Q: The target is a PemK-like, MazF-like toxin of a type II toxin-antitoxin system from Comamonadaceae: MAGDIVWCHFPQLPGLAPGPKPRPALVLEVREVVSGRLRVLVAYGTSKKLTSLHAGEFVVGKADVGAFRLAGLQADTKFCLQDAVELDFDDTWFKPPAHRPFGENPKIGVLHASLMRKAASAWKAVHSARKVK

The starting antibody Fv, with heavy (HC) and light (LC) chains each numbered sequentially, is: VH: DVQLQESGPSLVKPSQTLSLTCSVTGDSIGSFYWSWIRKFPGNRLEYMGYVKYNGDASYNPSLKSRISITRDTSKNQYYLDLNSVTTEDTATYYCANSLQDYWGQGTLVTVSA VL: DIVLTQSPATLSVTPGNSVSLSCRASQSKAKYVHWYQQKSHESPRLLIKATSKRSSGIPSRFSGSGSGTDFTLSINSVETEDFGMYFCQQATSGPLTFGGGTKLEIK

Here is the predicted structure of the unmutated complex.
Amino acid sequence: MAGDIVWCHFPQLPGLAPGPKPRPALVLEVREVVSGRLRVLVAYGTSKKLTSLHAGEFVVGKADVGAFRLAGLQADTKFCLQDAVELDFDDTWFKPPAHRPFGENPKIGVLHASLMRKAASAWKAVHSARKVK
Amino acid sequence: DVQLQESGPSLVKPSQTLSLTCSVTGDSIGSFYWSWIRKFPGNRLEYMGYVKYNGDASYNPSLKSRISITRDTSKNQYYLDLNSVTTEDTATYYCANSLQDYWGQGTLVTVSA
Amino acid sequence: DIVLTQSPATLSVTPGNSVSLSCRASQSKAKYVHWYQQKSHESPRLLIKATSKRSSGIPSRFSGSGSGTDFTLSINSVETEDFGMYFCQQATSGPLTFGGGTKLEIK
Repeated sequence: MAGDIVWCHFPQLPGLAPGPKPRPALVLEVREVVSGRLRVLVAYGTSKKLTSLHAGEFVVGKADVGAFRLAGLQADTKFCLQDAVELDFDDTWFKPPAHRPFGENPKIGVLHASLMRKAASAWKAVHSARKVK
Repeated sequence: DVQLQESGPSLVKPSQTLSLTCSVTGDSIGSFYWSWIRKFPGNRLEYMGYVKYNGDASYNPSLKSRISITRDTSKNQYYLDLNSVTTEDTATYYCANSLQDYWGQGTLVTVSA
Repeated sequence: DIVLTQSPATLSVTPGNSVSLSCRASQSKAKYVHWYQQKSHESPRLLIKATSKRSSGIPSRFSGSGSGTDFTLSINSVETEDFGMYFCQQATSGPLTFGGGTKLEIK
């Protein structure tokens, strides 16, 4: 689950409702909430502004063919860990891509192991200690 | 389970700053969005804003010049500061998690001379 | 801002009967609403998320529906513990806004 890439109707913050367009999202954390319900912490992926990386961002691109294919992506994608959200792991937010049978989970791929340190570094950068109040 | 608890003064004088604390147990504020919501006399609810796990905040435009929402991850607490209050700011103040399925019990703050 | 209009303001019902509470959004981009229950001296309780999904632990007699600008909370066979205030909230577009509430009371 963590490291999975899922098809997500990611909310448009400050909104807390399913977004209008599904996109890839990286699962950062999974936890069980009451009675077998799962919640996931997810960061959205975007194909925009790929060369202007802020703290908490990293790209999975076509130049790394193996990682790109394993992630199940169709375009160079930037994951934005500075905008991670907690969502219930249910069909409110997560649905399989349009060409899959009903009942399959919304997983489209997995973050390649070689990129896991990059993701961890991005997450650490999001939590820099500069402004503790 | 996640629990949220508001604390702070119940009476604030006009023109002063209203300051409240939300203490969170059962979860870390380092991973989520944390909100303040208030309920006026007469049952009108207003979403005030949130603070993110990285310290960035977003505010209701109606409060933009007066509101600050901050946090201290080492204490697992987040805060509301509302400047220059008037009697119109008398309300019950709630803290809530990002999904709004966990709420504090609320604290009534009266703004009165 | 998206204004949510709830009707009726007060709804009197005999326990055992079913009711529907209305929430109308001023703009179609609202798309989804959340529903909350608040009893006297309690905090709001999330009932329905994203128009139609019951929150954890919410009895099946509560259901939500709607699309566009018109949303409905339905309560089948109202029970005595259901009396109180009900609010809708649009959470699709900032700023997030609540409806004015419907008071459900015993007839």

A: All structures and binding effects here are computational predictions, not measurements.

Q: LC Leu96 packs against target Pro14. How does mutating Leu96 to Phe change binding?

A: It sharply erodes predicted binding. No reliable pose emerges, so the reason is uncertain, but a rigid ring may not fit against this target loop.

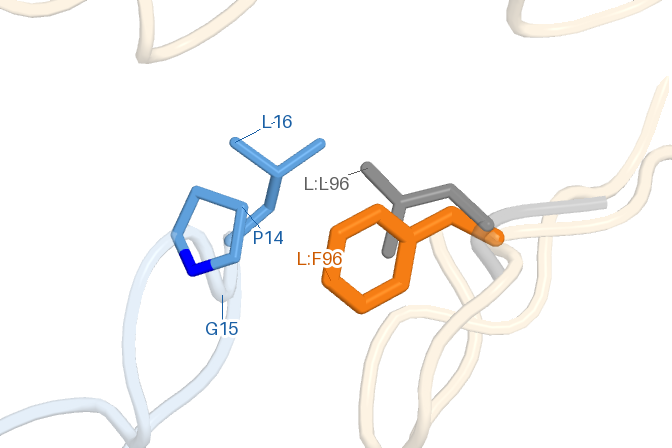
LC Leu96 to Phe near target Pro14, Gly15 and Leu16, with the old side chain gray, the new one orange and target residues blue. These views use one predicted model apiece and draw its polar contacts as dashes; the text counts only contacts that most of the models share.

Q: HC Asn97 only grazes target Arg39. What is the consequence of Asn97 to Ala?

A: Greatly reduced predicted binding, with no dependable pose. So faint a contact doesn't explain the loss; perhaps the asparagine supports the shape of CDR-H3.

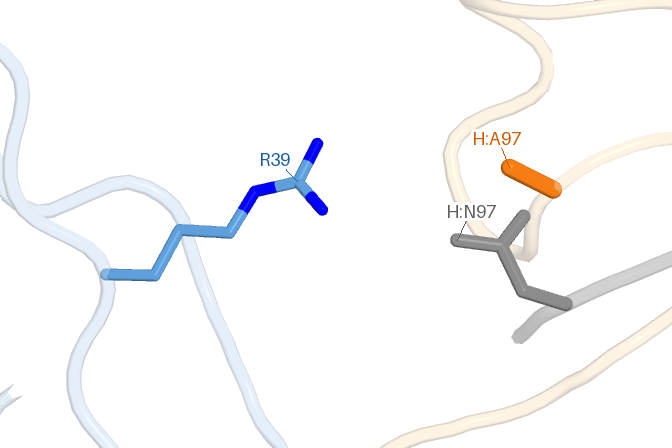
HC Asn97 to Ala near target Arg39.

Q: HC Asp101 forms a salt bridge with target Arg39. Does Asp101 to Glu make the binder stick better?

A: No, predicted binding is worse, and the pose is uncertain. Glutamate keeps the charge, so its extra length may be awkward in this particular design.

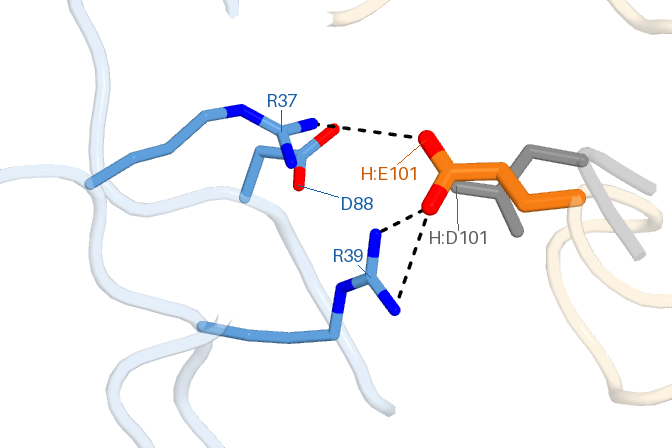
HC Asp101 to Glu near target Arg37, Arg39 and Asp88.

Q: HC Leu99 rests on target Arg39 and Glu86. With Leu99 to Tyr, is binding increased, decreased or unchanged?

A: Decreased, in the prediction. There is no trustworthy pose, but an aromatic ring may suit this spot less well than leucine's smaller, branched side chain.

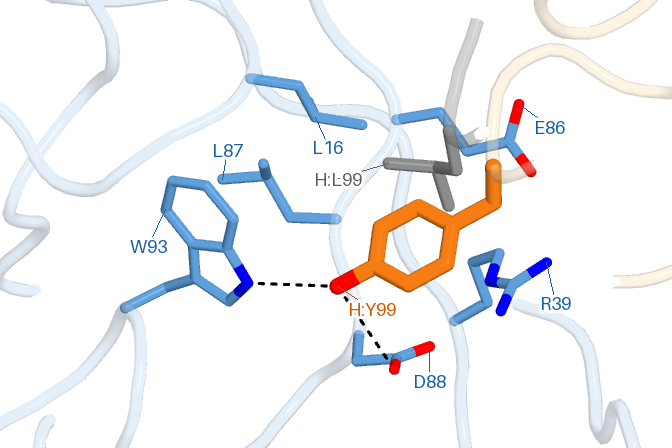
HC Leu99 to Tyr near target Arg39, Glu86, Leu87 and Asp88.

Q: LC Ala91, in CDR-L3, makes backbone-to-backbone hydrogen bonds with target Leu16 and Ala17 and packs on Leu16. What does Ala91 to Tyr do?

A: It boosts predicted binding, making this the best design so far. Tyr91 keeps the backbone bonds and packs on both residues. Covering more of this nonpolar loop probably outweighs losses nearby, including LC His34's hydrogen bond to the target Leu16 backbone.

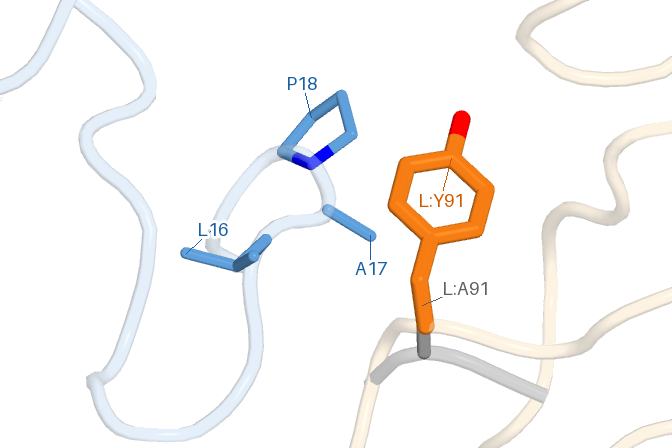
LC Ala91 to Tyr near target Leu16, Ala17 and Pro18.

Q: HC Leu99 still lies against target Arg39 and Glu86. What follows from Leu99 to Phe?

A: Much weaker predicted binding. The ring keeps those contacts and also reaches target Leu87 and Asp88, so touching more is not enough. Since tyrosine also loses, aromatic bulk seems the likely problem.

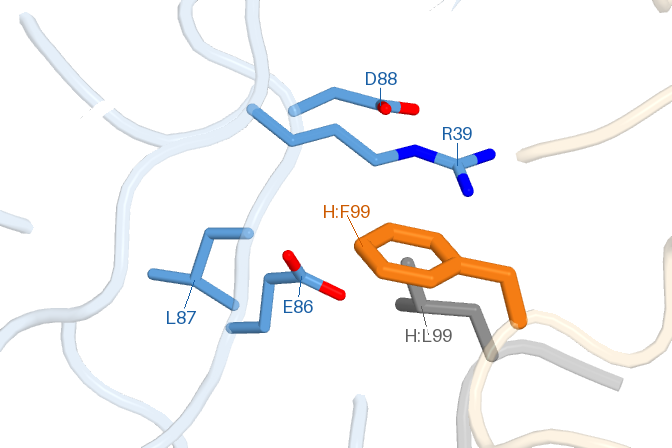
HC Leu99 to Phe near target Arg39, Glu86, Leu87 and Asp88.

Q: HC Tyr33 packs on target Leu13 and Val85 and hydrogen-bonds to the Ala84 backbone. Does Tyr33 to Ile improve binding?

A: Yes, predicted binding improves, and Ile33 joins Tyr91 in the best design so far. It packs only on target Leu13, but HC Phe32 gains target Ala84 and Trp123, while HC Asp27 loses its salt bridge to target Arg31. A smaller hydrophobic residue may let CDR-H1 settle differently.

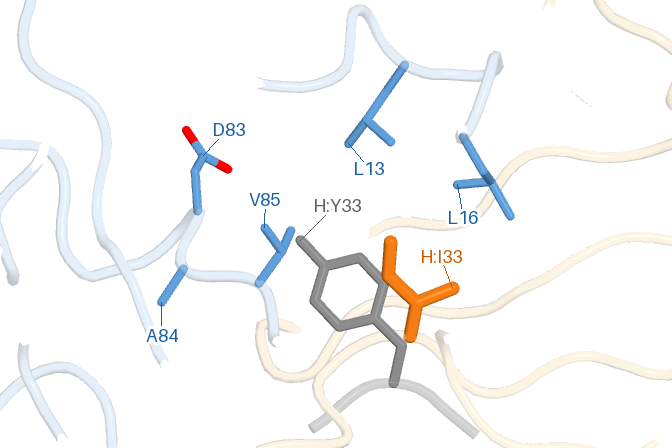
HC Tyr33 to Ile near target Leu13, Ala84 and Val85.

Q: In CDR-H2, HC Tyr53 packs on target Val126 and His127, hydrogen-bonding to the latter. HC Asn54 skims target Gln82, Asp83 and Lys131, and HC Ser58 skims target Pro14. How would you classify Tyr53 to Val, Asn54 to Ser and Ser58 to Tyr together?

A: As increased predicted binding, so all three carry forward. Val53 packs on target Gln82 and Ala84, Ser54 on Gln82, and Tyr58 on Pro14. HC Tyr50 gains a hydrogen bond to the target Pro14 backbone, and HC Asp27's salt bridge returns. The loop may fit more closely, though no single mutation can be credited.

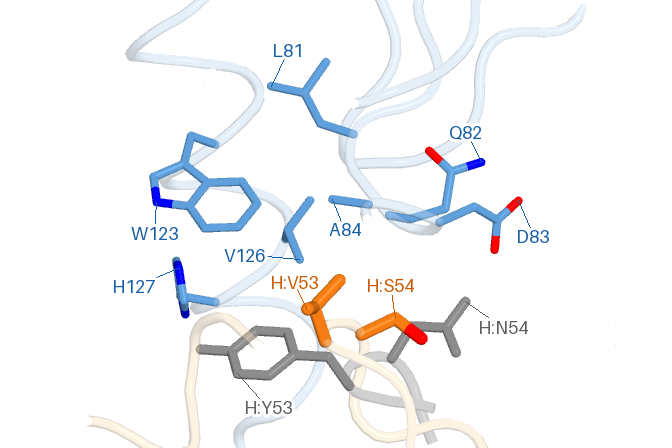
HC Tyr53 to Val and Asn54 to Ser near target Gln82, Ala84, Val126 and His127.

Q: HC Asp27 pairs with target Arg31 through that salt bridge. How does Asp27 to Tyr affect binding?

A: It leaves predicted binding about as is, and Asp27 stays. Tyrosine packs on and hydrogen-bonds to target Arg31 and Glu86, plausibly an even trade for the charge pair.

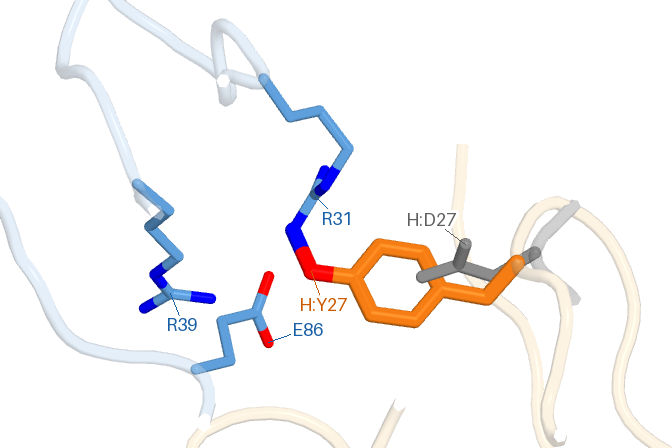
HC Asp27 to Tyr near target Arg31, Arg39 and Glu86.

Q: HC Ile33 now only brushes target Ala84 and Val85, HC Ser98 brushes target Leu16 and Glu86, and LC Ser56 brushes target Arg37. What comes of combining Ile33 to Ser, Ser98 to Gly and Ser56 to Arg?

A: Reduced predicted binding. Ser33 and Gly98 hardly meet the target, Arg56 finds no lasting partner, and HC Val53 loses target Gln82. Lost hydrophobic bulk, a looser CDR-H3 or positive charge near target Arg37 could each contribute.

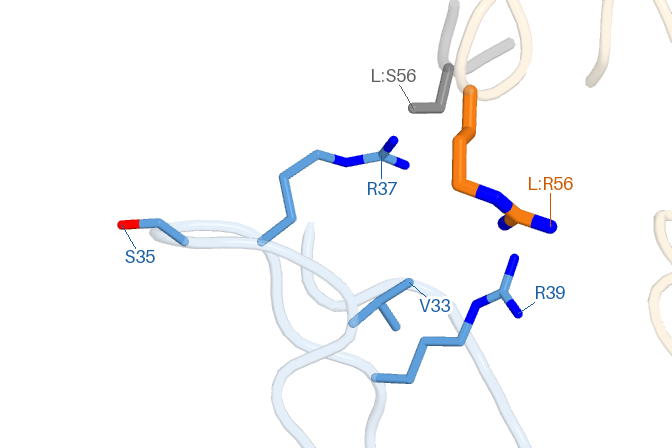
LC Ser56 to Arg near target Val33, Ser35, Arg37 and Arg39.

Q: HC Phe32 sits against target Leu41 and Glu86. Does Phe32 to Asn help the binder hold on?

A: Yes, predicted binding improves, and this variant becomes the best design so far. Asn32 packs on target Glu86 and hydrogen-bonds to it; an amide probably suits that carboxylate better than a nonpolar ring does. The HC Ser31 backbone also bonds to target Arg31, while HC Ile33 and Leu99 gain packing on target Val85 and Leu87, respectively.

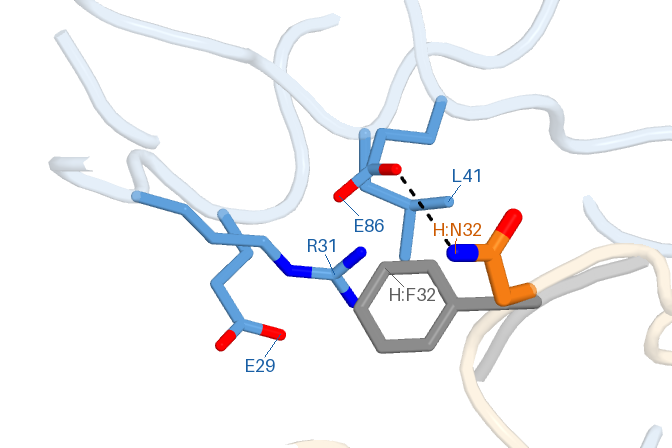
HC Phe32 to Asn near target Arg31, Leu41 and Glu86.

Q: HC Gly30 has a backbone hydrogen bond to target His127. HC Ser54 has one to target Arg130 and packs on Gln82, while HC Asp101 pairs with target Arg39. With Gly30 to Ser, Ser54 to Asn and Asp101 to Glu, does binding rise, fall or hold?

A: It is essentially unchanged in the prediction, so none is kept. Both hydrogen bonds go, but Asn54 still meets target Gln82, Glu101 keeps the salt bridge, and HC Val53 gains target Val126. Gains and losses may cancel, and glutamate seems tolerable in this setting.

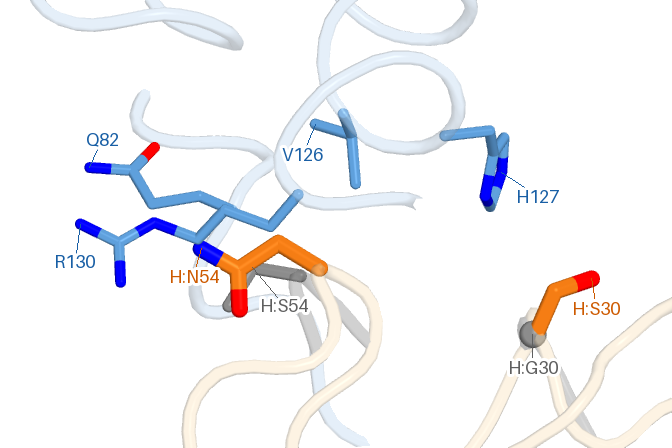
HC Ser54 to Asn and Gly30 to Ser near target Gln82, Val126, His127 and Arg130.

Q: HC Tyr50 packs on target Pro14 and Leu16 and hydrogen-bonds to the Pro14 backbone. What does Tyr50 to Thr do to binding?

A: It erodes predicted binding. Thr50 makes no sustained contact, and LC Leu96 loses its packing on target Leu16. Threonine is probably too short to reach the loop.

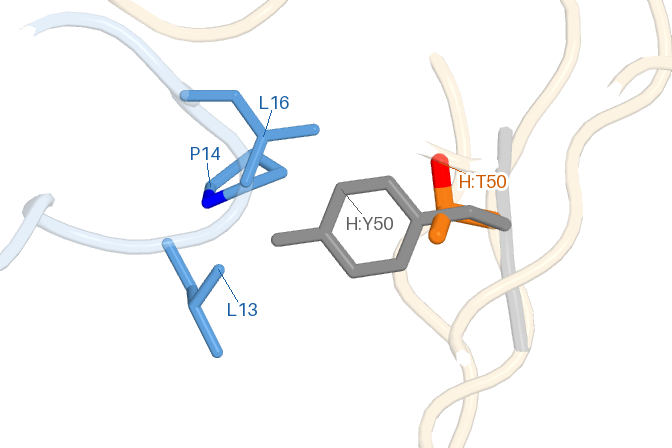
HC Tyr50 to Thr near target Leu13, Pro14 and Leu16.

Q: The HC Ser31 backbone bonds to target Arg31, HC Lys52 forms a salt bridge with target Asp83, and HC Tyr102 lightly touches target Val33 and Arg39. What is the effect of Ser31 to Met, Lys52 to Ala and Tyr102 to Asn together?

A: Weaker predicted binding. Met31 trades the hydrogen bond for packing on target Leu41 and Trp123, Ala52 loses contact, and Asn102 just grazes target Arg39. HC Tyr50's hydrogen bond also goes. The missing salt bridge is a plausible cause, but it isn't isolated.

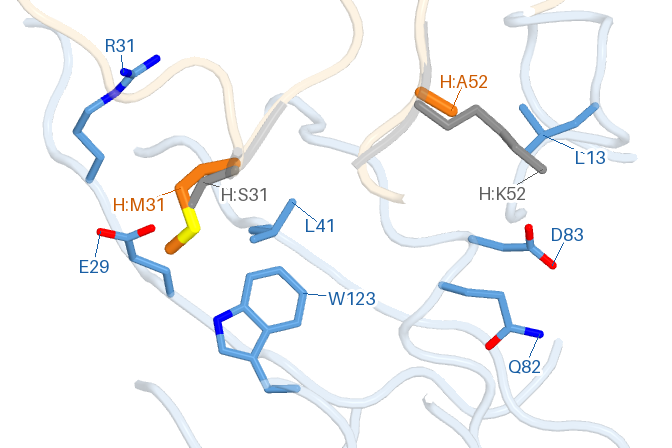
HC Ser31 to Met and Lys52 to Ala near target Arg31, Leu41, Asp83 and Trp123.

Q: HC Val53 nestles against target Gln82, Ala84 and Trp123. HC Ser54 contacts target Gln82 and Arg130, and HC Asp101 pairs with target Arg39. Do Val53 to Ile, Ser54 to Asn and Asp101 to Glu together improve binding?

A: No, predicted binding worsens. Ile53 loses target Gln82 and Asn54 loses the Arg130 bond, though Glu101 keeps the salt bridge. The latter two mutations also appear in the roughly neutral variant with Ser30, so suspicion falls on the larger isoleucine, without proof.

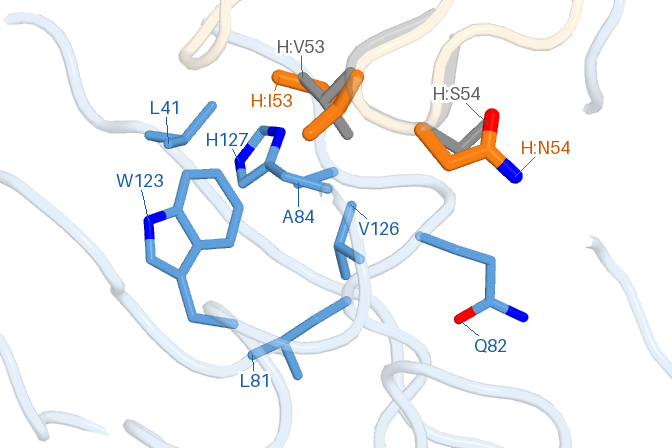
HC Val53 to Ile and Ser54 to Asn near target Gln82, Ala84 and Trp123.

Q: Which design is best overall?

A: The one combining LC Ala91 to Tyr with HC Phe32 to Asn, Tyr33 to Ile, Tyr53 to Val, Asn54 to Ser and Ser58 to Tyr. It is predicted to bind far better than the start, with a confidently modelled interface: VH: DVQLQESGPSLVKPSQTLSLTCSVTGDSIGSNIWSWIRKFPGNRLEYMGYVKVSGDAYYNPSLKSRISITRDTSKNQYYLDLNSVTTEDTATYYCANSLQDYWGQGTLVTVSA VL: DIVLTQSPATLSVTPGNSVSLSCRASQSKAKYVHWYQQKSHESPRLLIKATSKRSSGIPSRFSGSGSGTDFTLSINSVETEDFGMYFCQQYTSGPLTFGGGTKLEIK

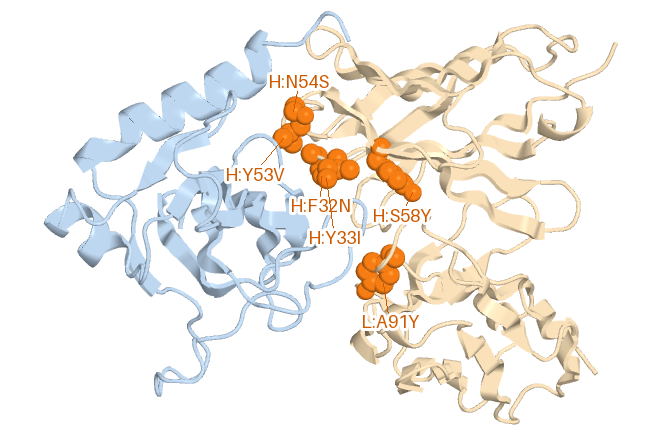
The whole final complex, with the target pale blue, the binder pale orange and side chains that differ from the start as orange spheres.

Q: What does this target want from a binder?

A: Along the target loop from Pro14 to Ala17, the predictions favor tyrosines at LC 91 and HC 50, probably helped by HC Tyr58, with leucine at LC 96. Around target Gln82 to Glu86, they favor compact residues: isoleucine at HC 33, a hydrogen-bonding asparagine at HC 32 and, less certainly, valine at HC 53.

The modelled interface also keeps complementary charges: HC Lys52 with target Asp83, HC Asp101 with target Arg39, and LC Lys49 and Lys53 with target Asp88 and Asp91. The predictions argue against aromatic rings at HC 99, where leucine does better, phenylalanine at LC 96, shortening HC Tyr50, and replacing HC Asn97 with alanine, however little it touches the target.